User: The target is RNA polymerase sigma factor 70 region 4 type 2 domain-containing protein, possibly just one domain of it.

Target sequence: MTEATDLAAKAGDADPRVGLRAVAALRRLLERLEAVQVRSARVHGWSWQEIAEELGVSKQAVHKKYGRR

Starting binder: SITLREAAQAAIKSLKKNLEKQSEILSDINNNGNDDDDDDDDDDDDDDDDDDDTTSGTIGALIRAAFRLQAKLRKALDALEDIIAELAKSS

Predicted starting complex, target first:
Amino acid sequence: MTEATDLAAKAGDADPRVGLRAVAALRRLLERLEAVQVRSARVHGWSWQEIAEELGVSKQAVHKKYGRR
Amino acid sequence: SITLREAAQAAIKSLKKNLEKQSEILSDINNNGNDDDDDDDDDDDDDDDDDDDTTSGTIGALIRAAFRLQAKLRKALDALEDIIAELAKSS
């Protein structure tokens, strides 16, 4: 939480290079949060199809990224 | 130039608010998913909900809200990146 807020503040740095690095870090953070959310949905009984619909991607993409091989 | 900078600051402010909301939603999911519930007057509206498009109850709604906010955050980052890249070109 505090990490995300600090990165958001850095995105407004006067130096656009600092800002773009902060955005890249925030993208990586959101990807980690997505994994947590997918895992939580699975624990609470969501199907891969339901998760895919909420993520706006194909079922195959979700299963490939977060499912078993 | 000032207009782009103001747009970036507005996007950052919105991003911060949405990140805080994301954290609250995830915390609420974790608390409601545990079996340590002292809120025993959580009598949800037992008005015979027969919708089958939800995993039902507060947990399902919170999980859906978290996914939707994640998508909103992603779009906000894309917009912010474009603004910052434009600022780099203008200076």

All structures and binding outcomes discussed here are computed rather than measured.

What does the binder mutation F67S do?

Expert: F67, in the binder's second helix, lies against target residues Q37, V38, A41, W46, I51, E54 and L55. With serine there, predicted binding is much weaker than for the starting design, which remains the template. The variant cannot be placed reliably on the target, probably because a small polar side chain leaves this largely hydrophobic patch unfilled.

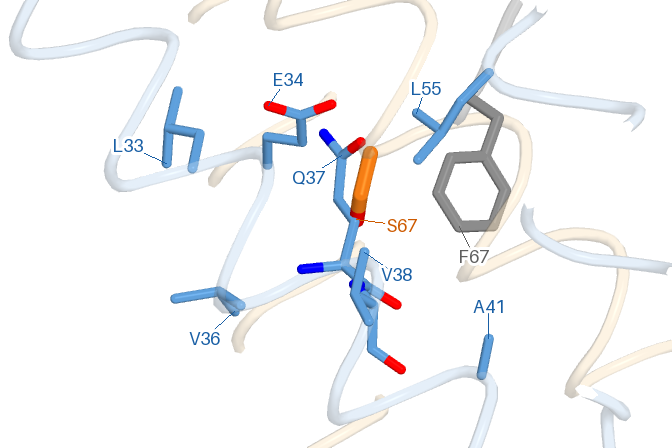
F67S is overlaid on the template's pose, with the old side chain gray, the new one orange and target residues including Q37, V38, A41 and L55 blue. Here and below, any dashes link polar atoms that lie close in one sampled model; the text counts only contacts that most of the models share.

User: What about A88V?

Expert: A88, near the end of helix 2, touches the target's P16. Valine is predicted to stabilize the complex. It reaches target R17 and L20 as well, and the binder's L87 now meets P16 too. The larger nonpolar side chain likely covers surface that alanine leaves open. A88V joins the template.

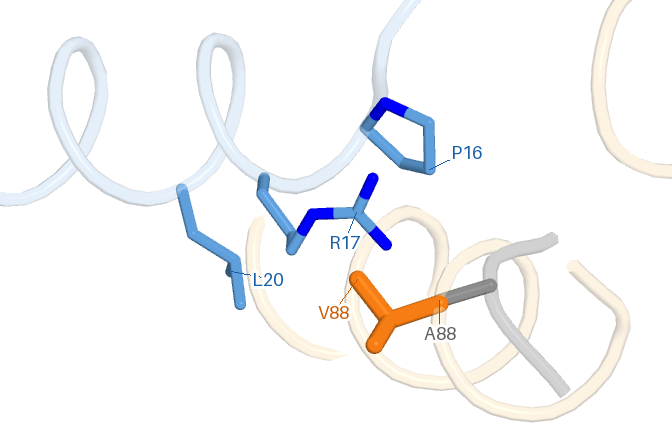
A88V is shown with target P16, R17 and L20.

User: How does L73Y fare?

Expert: L73, in helix 2, rests against target L30. Predicted binding becomes far weaker, and no dependable bound arrangement emerges. Tyrosine may be too bulky or too polar for this spot, and the template keeps leucine.

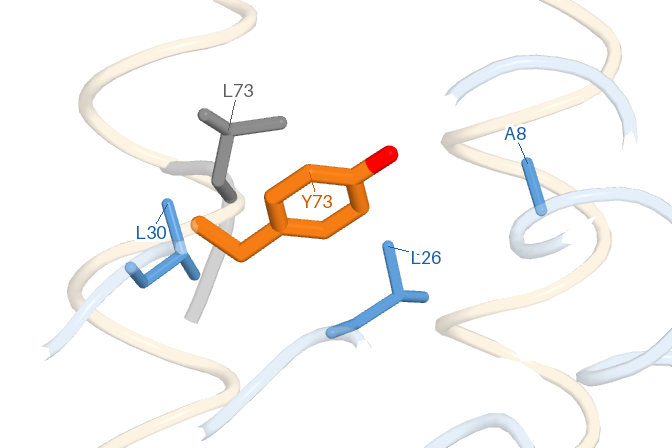
L73Y appears beside target A8, L26 and L30.

User: And L19R, in helix 1?

Expert: L19 only grazes target A4, L26 and L30. Arginine is predicted to destabilize the complex greatly, leaving the binder's placement uncertain. Although leucine's contacts are light, its surroundings are nonpolar, so a charge is probably costly to accommodate.

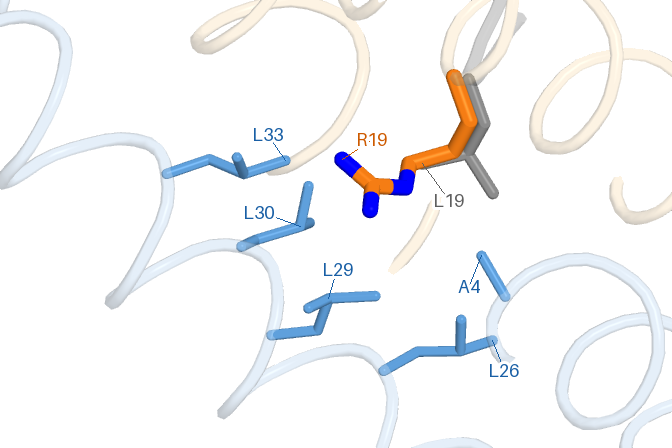
L19R is drawn with target A4, L26, L29, L30 and L33.

User: What happens with S23E?

Expert: S23, also in helix 1, brushes the target's M1. Predicted binding is essentially unchanged, so serine stays. Glutamate lies against M1 and hydrogen-bonds to its backbone, but chain ends are often mobile and exposed to water, which may make such a bond worth little.

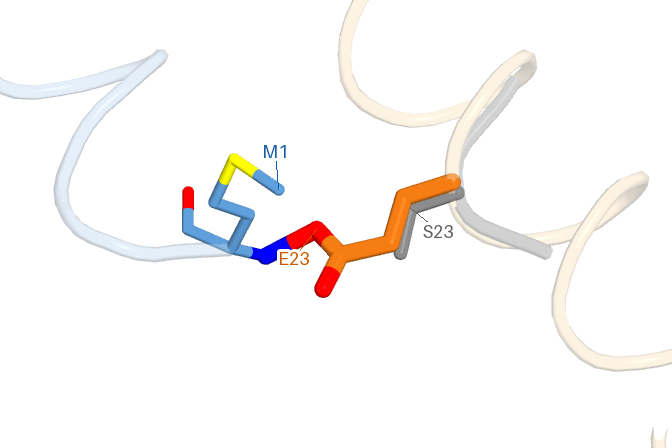
S23E is shown next to target M1.

User: What does L73V do?

Expert: It shortens the helix 2 leucine that meets target L30. Predicted binding is weaker than the template's. Valine still touches L30, and binder S23 settles against target M1, but binder Q70 and L77 lose their packing against target Q37 and L30, respectively. Leucine's length may help seat this stretch of helix.

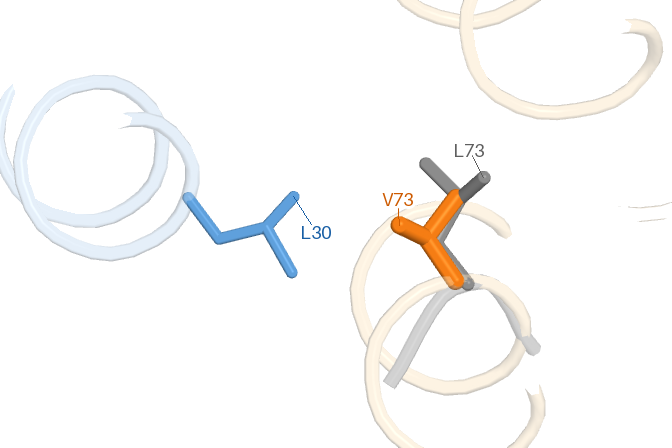
L73V is pictured with target L30.

User: And L80E?

Expert: L80, in helix 2, contacts target V23. This mutation is predicted to destabilize the complex severely, and the variant has no trustworthy bound model. The likely cause is a carboxylate giving up water to face a nonpolar side chain.

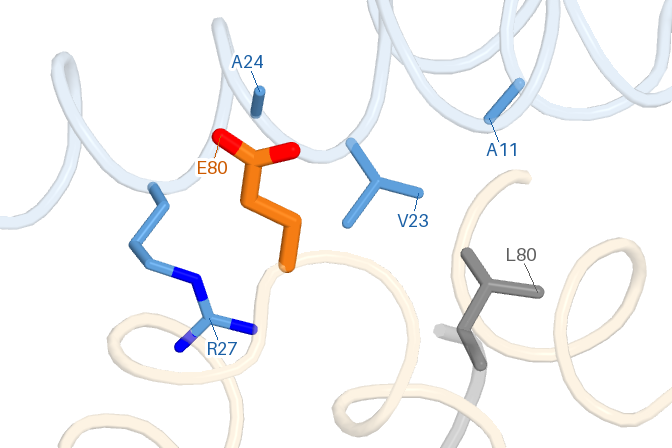
L80E is laid onto the template's pose near target A11, V23, A24 and R27.

User: What about R64Y?

Expert: R64, in helix 2, lies along target W46 and E54 and forms a salt bridge with the latter. Tyrosine makes predicted binding much weaker, with no reliable picture of the new contacts. Losing the charge pair is a plausible reason, though the rigid ring may also fit poorly.

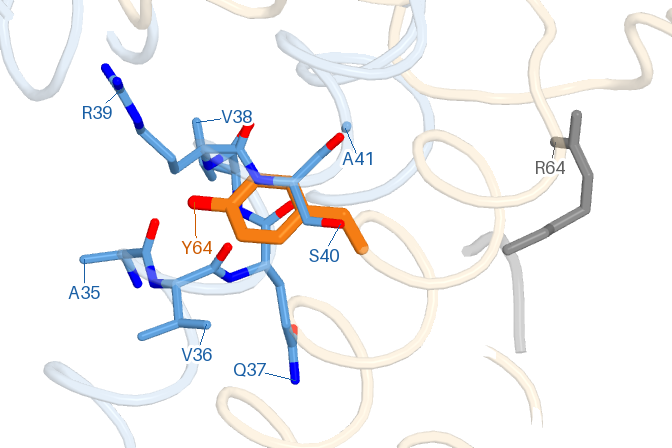
R64Y is superimposed on the template's pose, with target residues A35 through A41 drawn.

User: How does E20D/L77R/E81Q compare?

Expert: E20, in helix 1, skims target M1. In helix 2, L77 nestles among target V23, L26, R27 and L30, while E81 touches V23 and forms a salt bridge with R27. Predicted binding is far weaker, and the bound geometry is unresolved. Arginine in a mostly nonpolar site near target R27, together with removal of R27's acidic partner, could explain this, but the mutations are not separated.

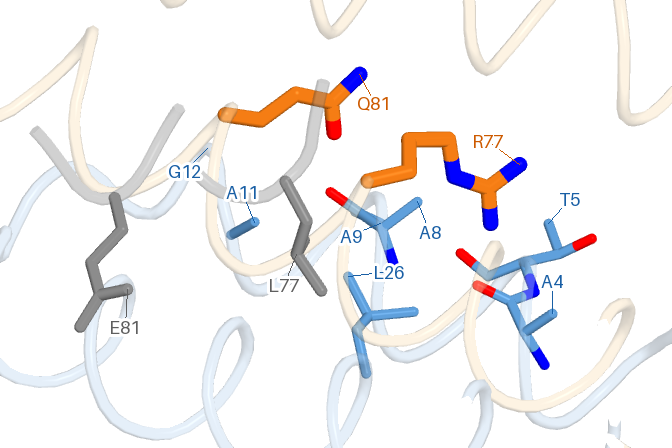
L77R and E81Q are overlaid on the template's pose, with target residues including A8, A11 and L26.

User: What of L26Y/D45E/S91A?

Expert: The binder's L26, in helix 1, lightly touches target L33 and Q37. Of the two loop residues, D45 has no lasting target contact and S91 grazes target P16 and R17. The combination is predicted to destabilize the complex. Yet tyrosine meets target V36 and Q37 and hydrogen-bonds to the Q37 backbone. Binder A66 also gains a backbone hydrogen bond to Q37, while E45 and A91 make no persistent contact. These contacts do not explain the decline.

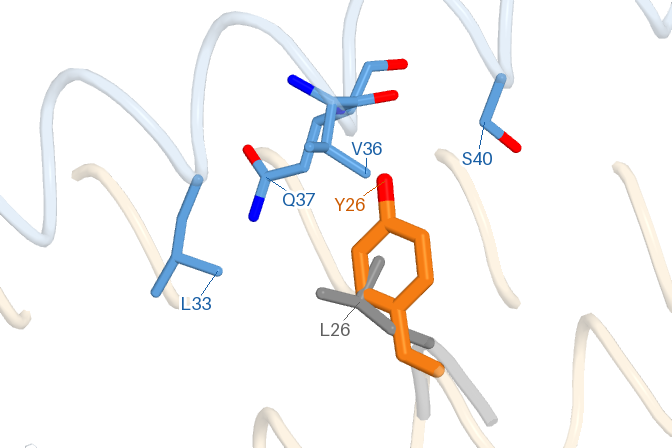
Binder L26Y is shown with target L33, V36, Q37 and S40.

User: What does I84S do?

Expert: I84, in helix 2, covers target P16, G19 and L20. Predicted binding is much weaker with serine, which retains only L20. Binder K16 gains target T5, but binder L80 loses target V23 and binder V88 loses target R17. Isoleucine probably fills the space over the glycine and steadies neighboring contacts.

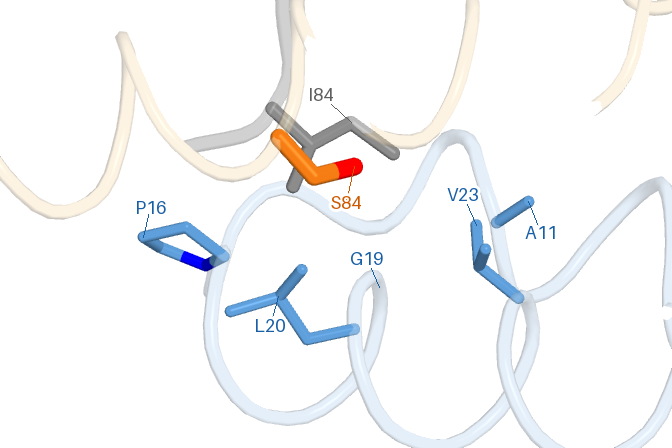
I84S appears with target A11, P16, G19, L20 and V23.

User: And L77E?

Expert: L77 is the helix 2 leucine among target V23, L26, R27 and L30. Glutamate is predicted to destabilize the complex sharply, and no convincing placement is found. Even with R27 available as a charge partner, this site seems to need a hydrophobic side chain. The template still carries only A88V.

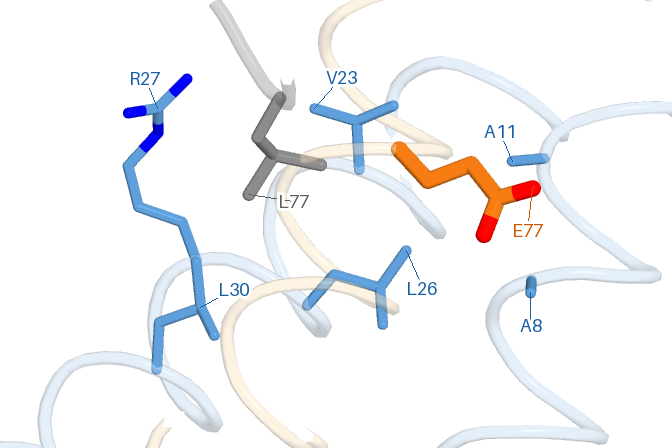
L77E is laid onto the template's pose near target V23, L26, R27 and L30.

User: What happens with L19F/F67L/Q70T?

Expert: L19, in helix 1, just reaches target A4, L26 and L30. In helix 2, F67 occupies the patch around target W46, I51 and L55, and Q70 contacts target E34 and Q37, hydrogen-bonding to Q37 and the L30 backbone. Predicted binding is stronger, and all three mutations enter the template.

F19 now sits firmly against A4, L26 and L30. L67 gives up target V38 and A41 but holds the rest of its patch. T70 loses the backbone bond, keeps the one to Q37, and touches target L30, E34 and L55. Binder L26, R68 and A71 gain contacts with target Q37, E54 and L55, respectively. A larger residue on one helix and smaller ones on the other may let both settle more closely, though no single mutation can be credited.

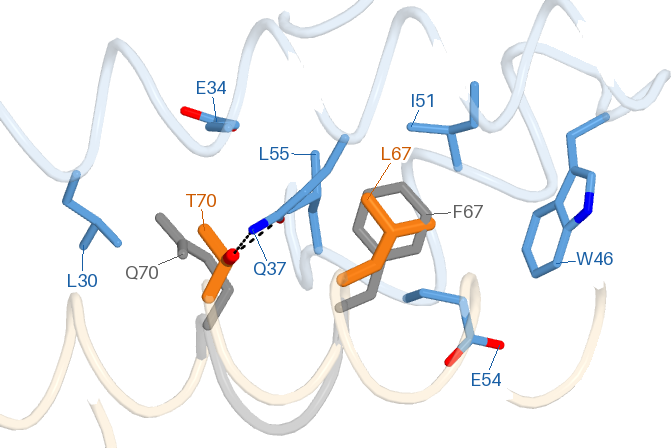
F67L and Q70T are shown with target L30, E34, Q37, W46, I51, E54 and L55.

User: How about L26I/A71R/L73I?

Expert: Binder L26, in helix 1, meets target Q37, while A71 and L73, in helix 2, meet target L55 and L30, respectively. Predicted binding stays about level, so the template is unchanged. I26 only brushes target L33 and Q37, R71 spans target L55 and G56, and I73 keeps L30. Small gains and losses may cancel, or each mutation may simply be tolerated.

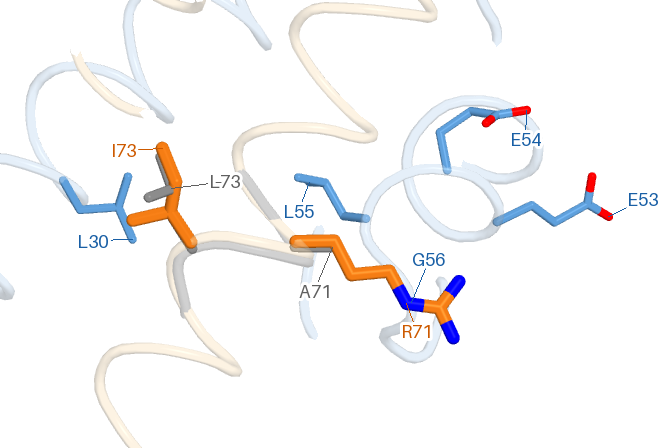
A71R and L73I are drawn with target residues including L30, L55 and G56.

User: What does I12W/E20K/R68I do?

Expert: In helix 1, I12 sits against target A8 and A11, and E20 skims target T5. R68, in helix 2, forms a salt bridge with target E54. Together the mutations are predicted to destabilize the complex greatly. W12 contacts target A22, V23 and L26 instead, K20 has no steady partner, and I68 touches E54 without pairing charges. Binder K16 and F19 lose target A8 and A4, respectively. Tryptophan may displace helix 1, but the lost salt bridge could matter too.

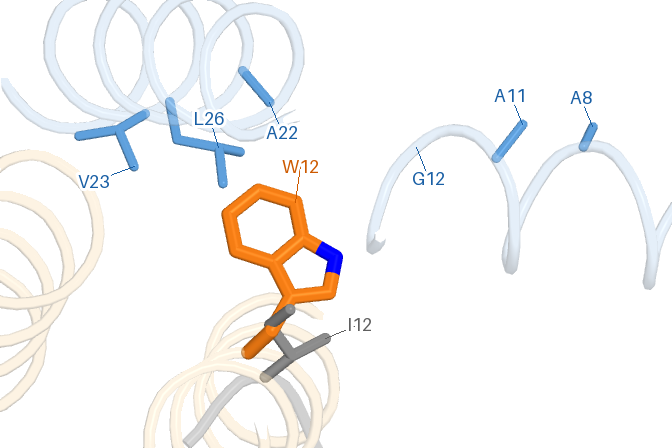
I12W is pictured with target A8, A11, G12, A22, V23 and L26.

User: And I12M alone?

Expert: This replaces the same isoleucine facing target A8 and A11. Predicted binding is much weaker. Methionine keeps A11 but trades A8 for target G12. That modest shift hardly accounts for so large an effect, though it suggests that a compact, branched side chain suits these alanines better.

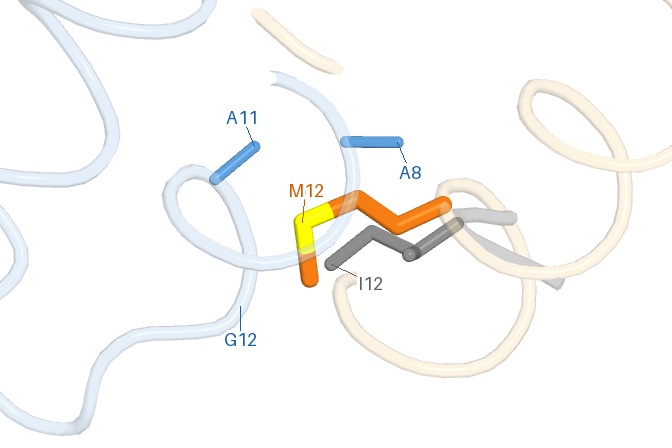
I12M appears beside target A8, A11 and G12.

User: What about L77F/E81Q/V88I?

Expert: All lie in helix 2. L77 contacts target L26, R27 and L30, E81 touches target V23 and pairs with R27, and V88 meets target P16 and R17. For this variant, predicted binding is far weaker. F77 exchanges L30 for V23, Q81 offers R27 only a hydrogen bond, and I88 exchanges R17 for target L20. The missing salt bridge and the extra bulk are both plausible causes.

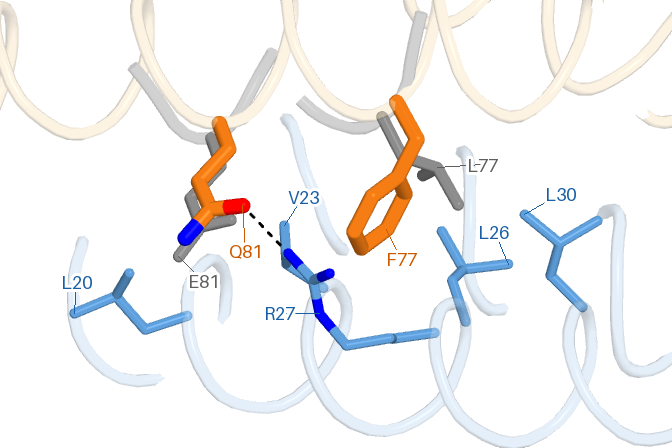
L77F and E81Q are shown with target L20, V23, L26, R27 and L30.

User: How does A66S/L69A/I84L fare?

Expert: In helix 2, A66 touches target Q37, L69 has no consistent target contact, and I84 covers target P16, G19 and L20. The set is predicted to destabilize the complex and is not carried forward. S66 adds a hydrogen bond to Q37, A69 stays clear of the target, and L84 keeps isoleucine's partners, while binder F19 shifts from target L30 to L33. The contacts give no clear cause, although side-chain shape or packing within the binder may contribute.

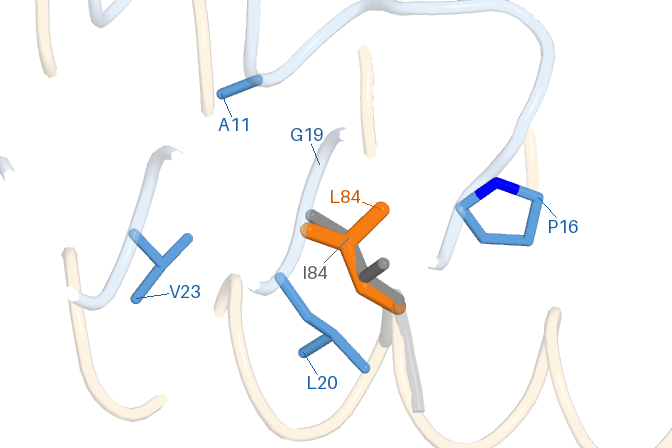
I84L is drawn with target A11, P16, G19, L20 and V23.

User: Which design is best overall?

Expert: It is the template carrying L19F/F67L/Q70T/A88V. Its predicted binding is much stronger than the starting design's, and its interface is modelled with confidence.

Final binder: SITLREAAQAAIKSLKKNFEKQSEILSDINNNGNDDDDDDDDDDDDDDDDDDDTTSGTIGALIRAALRLTAKLRKALDALEDIIAELVKSS

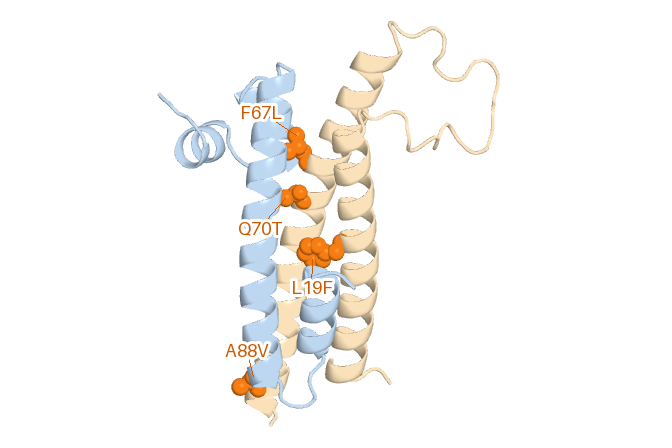
The whole final complex is shown with the target pale blue, the binder pale orange and the side chains that differ from the start as orange spheres.

User: What does this target want from a binder?

Expert: The predictions favor a hydrophobic stripe along binder helix 2: L67 against target W46, I51 and L55, L73 and L77 around target L30, L80 on target V23, and I84 and V88 by target P16. Helix 1 adds I12 against target A8 and A11, and F19 against target A4, L26 and L30. Valine at 88 helps on its own, whereas F19, L67 and T70, which hydrogen-bonds to target Q37, are supported only as a group.

Complementary charges border this stripe in the model. Binder R64 and R68 pair with target E54, binder R74 with target E34, and binder D78 and E81 with target R27.

The predictions argue against arginine at binder position 19, charged residues at 77, glutamate at 80, serine at 67 or 84, and tyrosine at 64. Variants that remove the charge at 68 or 81 also fare poorly, though always alongside other mutations. Shape appears to matter as much as hydrophobicity: position 73 prefers leucine's size to that of valine or tyrosine, and position 12 prefers isoleucine to methionine and possibly tryptophan. Overall, the predictions favor closely fitted nonpolar side chains and intact salt bridges over added hydrogen bonds.